The starting design was a 126-residue nanobody directed at a GntR family transcriptional regulator from Neisseria. It sat on a helical, glutamate-rich surface of the target. Every structure and outcome described here was predicted by computation, and none was measured.

Target sequence: MKEFPDLEKRLIMLEVAVQDLEDRSLADSFVLSWLLQRITRQEPTSIEQVRSFLQAQAKTFEPDSVQREHLESLLELVESAQELA

Starting nanobody: QVQLQESGGGLVAAGGSLRLSCAASGNTENINTMGWYRQAPGKERELVASIAGLRSTDYADSVKGRFTISRDNAKNTVYLAMASLKPEDTAVYYCAAANYFIPKKLRGRASYWQYWGQGTQVTVSS

In silico complex, binder last:
Amino acid sequence: MKEFPDLEKRLIMLEVAVQDLEDRSLADSFVLSWLLQRITRQEPTSIEQVRSFLQAQAKTFEPDSVQREHLESLLELVESAQELA
Amino acid sequence: QVQLQESGGGLVAAGGSLRLSCAASGNTENINTMGWYRQAPGKERELVASIAGLRSTDYADSVKGRFTISRDNAKNTVYLAMASLKPEDTAVYYCAAANYFIPKKLRGRASYWQYWGQGTQVTVSS
């Protein structure tokens, strides 16, 4: 059986890495929300095409995959920008 | 710079209903996600309900079917309609908001919300 003498240290490092990735994802969400709202105001047919594209792409992944969940979350982001434009 | 002000709290008998309001003022044009947290005495603050845009809603399991979040963007206001209230719902309720879409899985992390109200007390008597 393999020993893990630094297991607590590895957990802390993973928590930090996850926090960093989440922070980056939220920063990206800030820019995307801002841009998509402006695109909706100026080119409303283009934003509907983005919605359709995301729906189609999500269907190419398994229903419980991380990729599909993320694409569905991005779809919600696009829809929220449309609604608030 | 956004200010959030809650209202509508108070004392209500178990089984009763209450409607909380949270009005946003200041630079509100970029607010995407709004929500309600609560904190009972001796407990940590927990997410109760959230809304991104006008329709992306999510609820804590403990309030599903009893609470409804909604948003009137023209008034920069979010509401929490609370029905079938229980003594366990007694808490200070806080409004929160962010200028970005928060994915549902991350909305329970208080540090990801940019703006907070001062809270309104809800007390449910048995």

Residues are numbered sequentially along each chain, without an antibody numbering scheme, and all mutations are in the binder. CDR1 and CDR2 met the target around Glu76, Ser80, Glu83 and Leu84. CDR3 covered target Leu26, Phe30 and Leu77 and formed salt bridges with Glu22, Glu69 and Glu76.

Trial 1 made Y112N in CDR3, where the tyrosine had hydrogen-bonded to target Gln19 and packed against Glu22 and Leu26. The mutation was predicted to strengthen binding, and this design became the current lead. Asn112 touched only Leu26, so its contacts did not explain the gain.

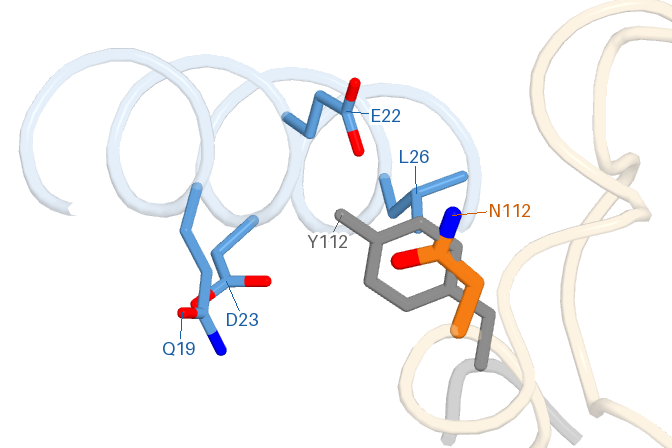
Y112N beside target Gln19, Glu22, Asp23 and Leu26, with the old side chain gray, the new one orange and target residues blue. These views use one predicted model apiece and draw its polar contacts as dashes; the discussion ignores those that don't recur across predictions.

Trial 2 combined S56K+F101Y. In CDR2, Ser56 had hydrogen-bonded to target Glu76; in CDR3, Phe101 had rested on Glu76 and Leu77, with backbone hydrogen bonds to Ser29 and Ser33. The modelled interaction was essentially unchanged, and neither mutation was kept. Lys56 formed salt bridges with target Glu79 and Glu83, and Tyr101 added a hydrogen bond to Glu76. Lost framework contacts with target Leu84 may have offset these gains.

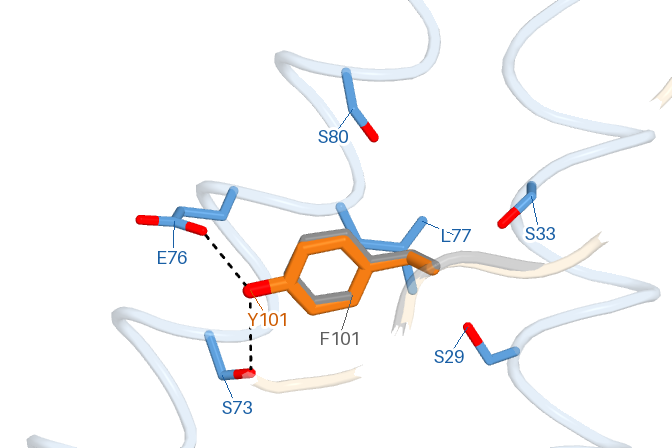
F101Y with target Ser29, Ser33, Glu76 and Leu77.

Trial 3 made F101M, replacing the ring that lay on target Glu76 and Leu77. The modelled interaction got weaker. Met101 retained that packing but lost the backbone hydrogen bond to Ser33, suggesting that a rigid ring positions the loop better than a flexible chain.

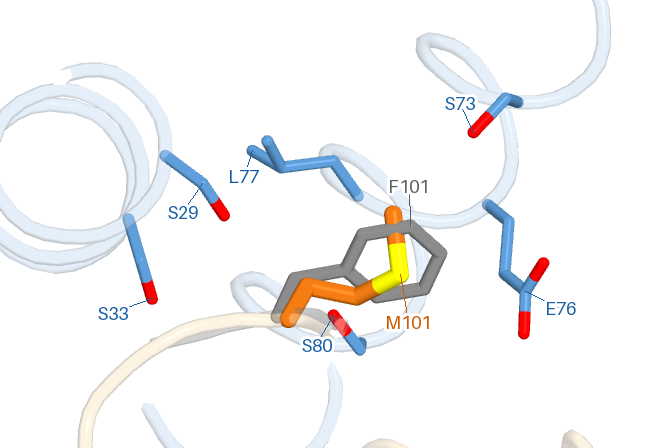
F101M with target Ser29, Ser33, Glu76 and Leu77.

Trial 4 paired N32T+G53T. Asn32 in CDR1 had hydrogen-bonded to target Ser80 and touched Leu84, while Gly53 in CDR2 had only grazed Ser80, Glu83 and Leu84. Together they were predicted to weaken binding greatly. Thr32 lost the hydrogen bond, and although Thr53 gained one to target Glu79, binder Leu54 lost its hold on Glu83 and Leu84. A side chain at position 53 may have displaced the loop.

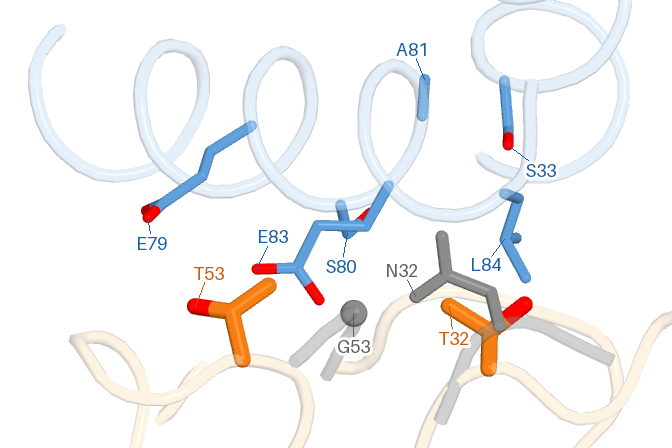
N32T+G53T with target Glu79, Ser80, Glu83 and Leu84.

Trial 5 tested A52N+Y100L. Ala52 in CDR2 had scarcely reached target Ser80 and Glu83, and Tyr100 in CDR3 had spanned Leu26, Ser29 and Phe30. The modelled interaction became much weaker. Asn52 hydrogen-bonded to target Ser80 and the Glu76 backbone, but binder Arg55 lost its backbone bond to Glu83, and Leu100 touched only Phe30. Crowding in CDR2 or the shorter reach at position 100 could have been responsible.

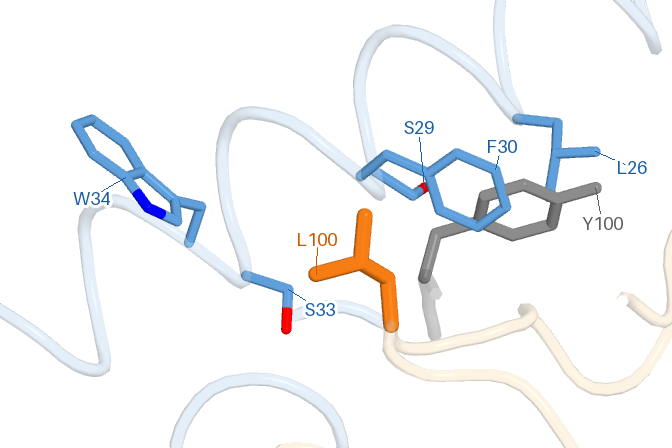
Y100L with target Leu26, Ser29 and Phe30.

Trial 6 introduced F101L+R109G in CDR3. Phe101 had lain on target Glu76 and Leu77, and Arg109 had a salt bridge with Glu22 and a hydrogen bond to Gln19. Predicted binding weakened sharply. Leu101 lost the backbone bond to target Ser33, and Gly109 made no stable contact. Removing a positive charge from this acidic surface was probably costly.

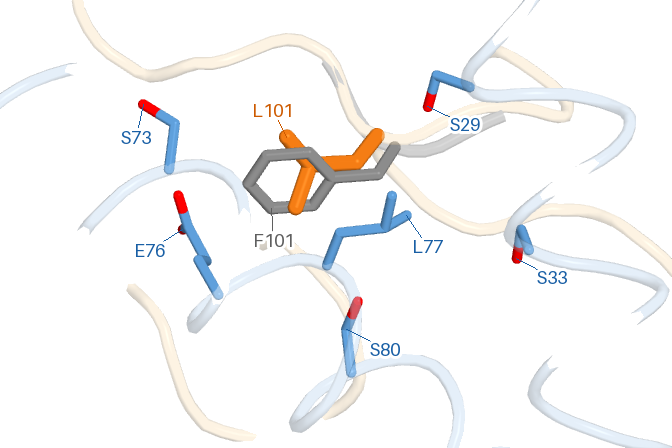
F101L with target Ser29, Ser33, Glu76 and Leu77.

Trial 7 made S56T+Y100V, altering the serine bonded to target Glu76 and the tyrosine covering Leu26, Ser29 and Phe30. The pair was predicted to weaken binding. Thr56 touched Glu76 without a hydrogen bond, and Val100 met the same residues as the tyrosine, presumably over less area. Either change could have contributed.

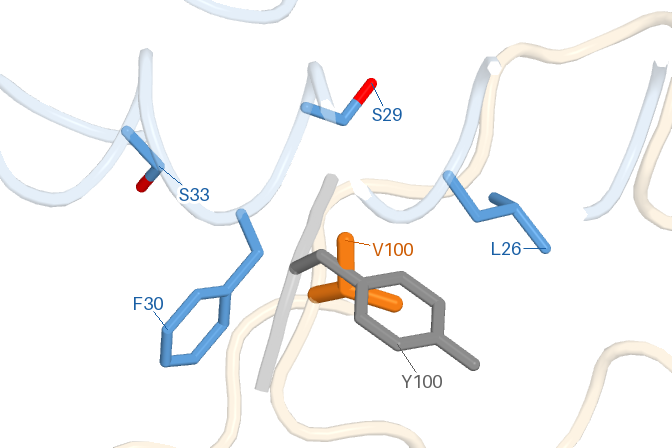
Y100V with target Leu26, Ser29 and Phe30.

Trial 8 changed CDR2 with L54R+R55F. Both original residues had made backbone hydrogen bonds to target Glu83; Leu54 had also touched Leu84, and Arg55 had formed a salt bridge with Glu83. The modelled interaction weakened. Arg54 kept its backbone bond but left Leu84, while Phe55 merely packed against Glu83. Moving the charge one position along apparently did not replace the salt bridge.

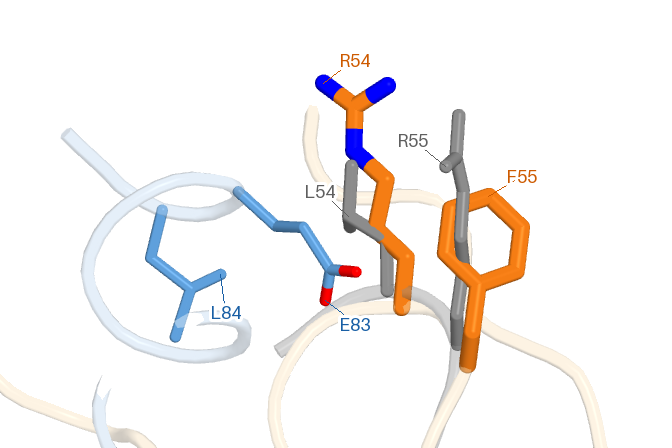
L54R+R55F with target Glu83 and Leu84.

Trial 9 applied A52Y+L54F to the alanine near target Ser80 and the leucine against Glu83 and Leu84. Binding was predicted to be far weaker. No reliable pose emerged, so contacts could not be read, but two aromatic rings may have been too bulky for this close approach.

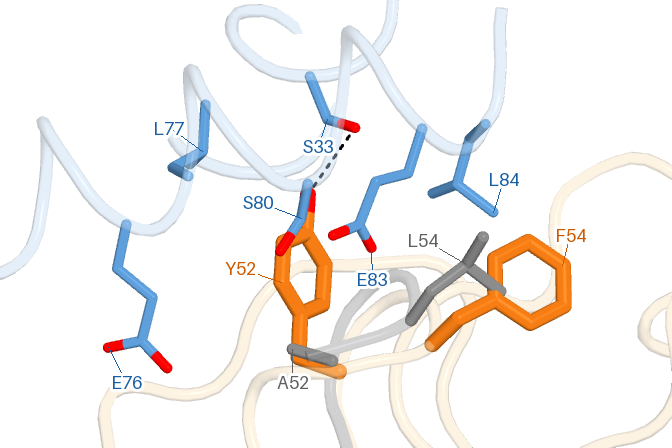
A52Y+L54F with target Ser80, Glu83 and Leu84.

Trial 10 tested F101L alone, at the ring contacting target Glu76 and Leu77. The modelled interaction got weaker, though less so than in trial 6, implying that R109G had added to that loss. Like methionine, leucine kept the packing but lost the backbone bond to target Ser33, again pointing to a preference for a ring.

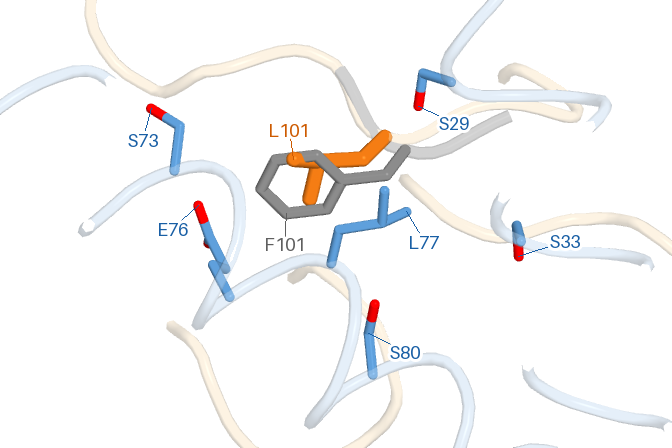
F101L with target Ser29, Ser33, Glu76 and Leu77.

Trial 11 combined G53D+K105R. Gly53 had sat close to target Glu83, and Lys105 in CDR3 had formed a salt bridge with Glu69. The mutations were predicted to weaken binding severely, and the nanobody could not be placed with confidence. Since arginine preserves the charge, the likelier cause was an aspartate crowded against an acidic helix, although this was not tested separately.

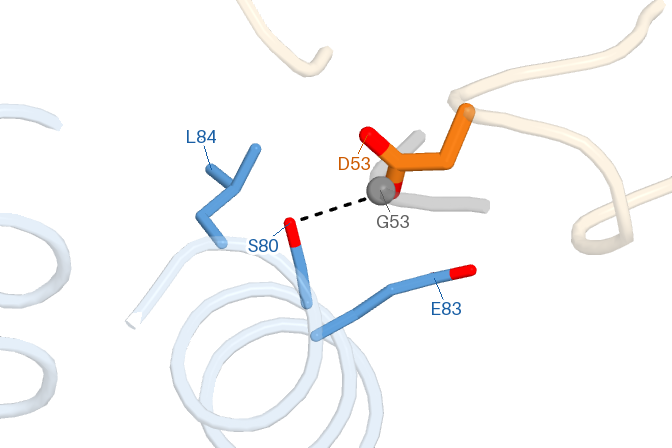
G53D with target Ser80, Glu83 and Leu84.

Trial 12 made A52L+G53M, enlarging two residues that had only brushed the target around Ser80 and Glu83. The modelled interaction got much weaker. Leu52 packed against target Glu76 and Met53 against Glu83, but binder Asn32 and Leu54 left Leu84, and Arg55 lost its backbone bond to Glu83. The added bulk probably pushed neighboring residues away from the helix.

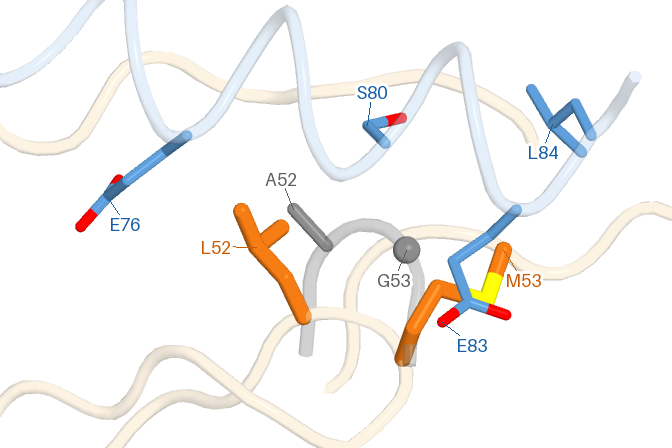
A52L+G53M with target Glu76, Ser80, Glu83 and Leu84.

Trial 13 paired N32F+Y100R. Asn32 had contacted target Ser80 and Leu84, and Tyr100 had covered Leu26, Ser29 and Phe30. The modelled interaction got stronger, and both mutations entered the current lead. Phe32 packed against target Ser33, Gln37, Ser80, Ala81 and Leu84, apparently filling space between two helical segments, while binder Ala52 gained a backbone hydrogen bond to Ser80. Arg100 lay along Leu26 and Phe30 and hydrogen-bonded to the Leu26 backbone, as suits a long chain with a polar tip. Their separate contributions were not resolved.

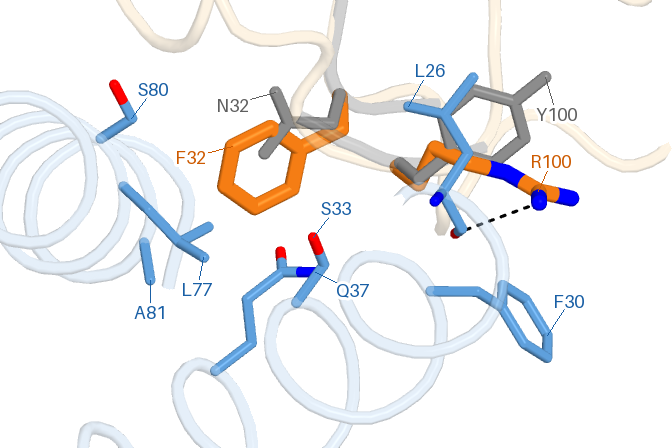
N32F+Y100R with target Leu26, Phe30, Ser33, Gln37, Ser80 and Ala81.

Trial 14 introduced F101D+L106Y in CDR3, where Phe101 had rested on target Glu76 and Leu77, and Leu106 on Glu22 and Leu26. Predicted binding fell steeply, with no dependable pose. An aspartate would give up the ring's packing and could repel target Glu76, though the larger residue at 106 may also have interfered.

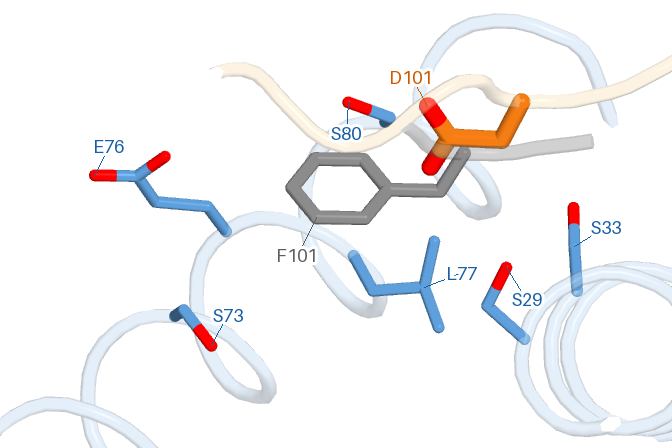
F101D with target Ser29, Ser33, Glu76 and Leu77.

Trial 15 tested F101Y+K104R, two CDR3 residues that had met target Glu76, by packing and by a salt bridge respectively. The pair was predicted to weaken binding. Tyr101 kept both backbone bonds and added hydrogen bonds to target Ser73 and Glu76, and Arg104 retained the salt bridge. The contacts offered no explanation for the loss.

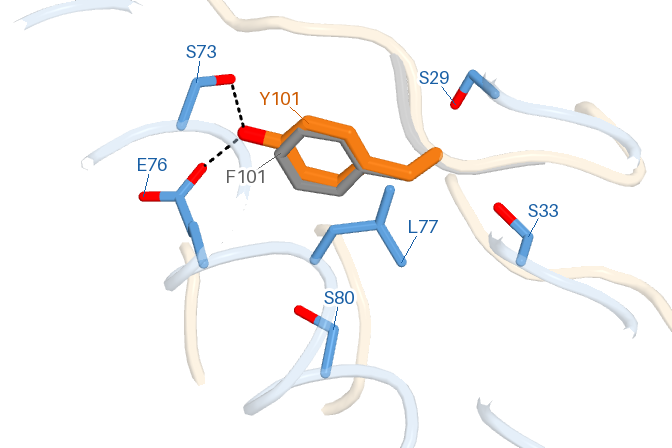
F101Y with target Ser29, Ser33, Ser73, Glu76 and Leu77.

Trial 16 made N99D+S111R in CDR3. Asn99 had packed against target Phe30, and Ser111 had lacked a lasting contact. The pair was predicted to strengthen binding and was carried forward. Asp99 still touched Phe30, while Arg111 reached target Gln19 and formed a salt bridge with Asp23. That new charge pair was the plausible source of the gain, although neither mutation was tried alone.

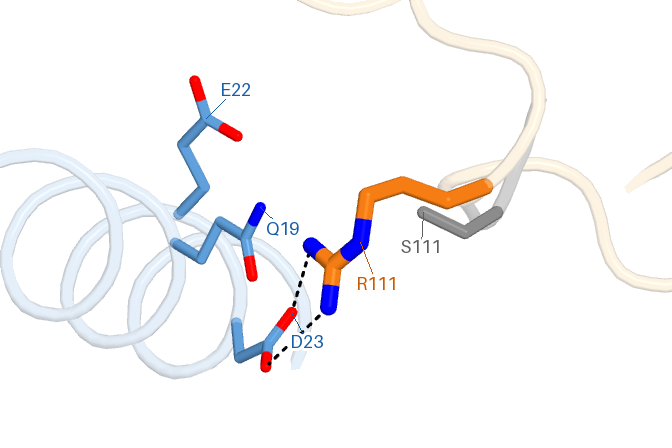
S111R with target Gln19, Glu22 and Asp23.

The best design overall carried N32F+N99D+Y100R+S111R+Y112N. Its modelled interaction was much stronger than that of the starting nanobody, and its interface was predicted with confidence.

Final nanobody: QVQLQESGGGLVAAGGSLRLSCAASGNTENIFTMGWYRQAPGKERELVASIAGLRSTDYADSVKGRFTISRDNAKNTVYLAMASLKPEDTAVYYCAAADRFIPKKLRGRARNWQYWGQGTQVTVSS

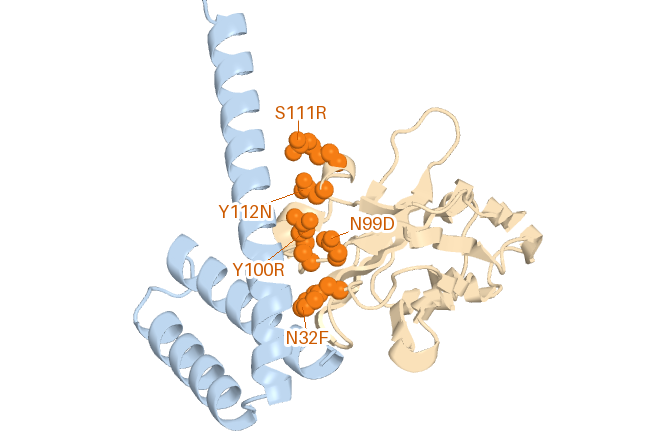
The final complex, with the target pale blue, the binder pale orange and side chains that differ from the start as orange spheres.

The predictions favored a binder with nonpolar contacts ringed by positive charges. Phe101 was best retained against target Glu76 and Leu77, with its backbone bonded to Ser29 and Ser33. The best design also placed an aromatic ring at position 32 near target Ala81 and Leu84, a long side chain at 100 across Leu26 and Phe30, and the small Asn112 beside Leu26. Around these, binder Arg55, Lys104, Lys105, Arg109 and Arg111 paired with target Glu83, Glu76, Glu69, Glu22 and Asp23, respectively.

In CDR2, the predictions favored small Ala52 and Gly53, which appeared to let the backbone of binder residues 54 and 55 reach target Glu83. Every design enlarging either position fared much worse, though each carried two mutations. The models also argued against nonaromatic residues at 101, shorter aliphatic ones at 100, removing the charge at 55 or 109, and placing aspartate directly against the target's glutamates. Extra hydrogen bonds alone did not reliably improve predicted binding.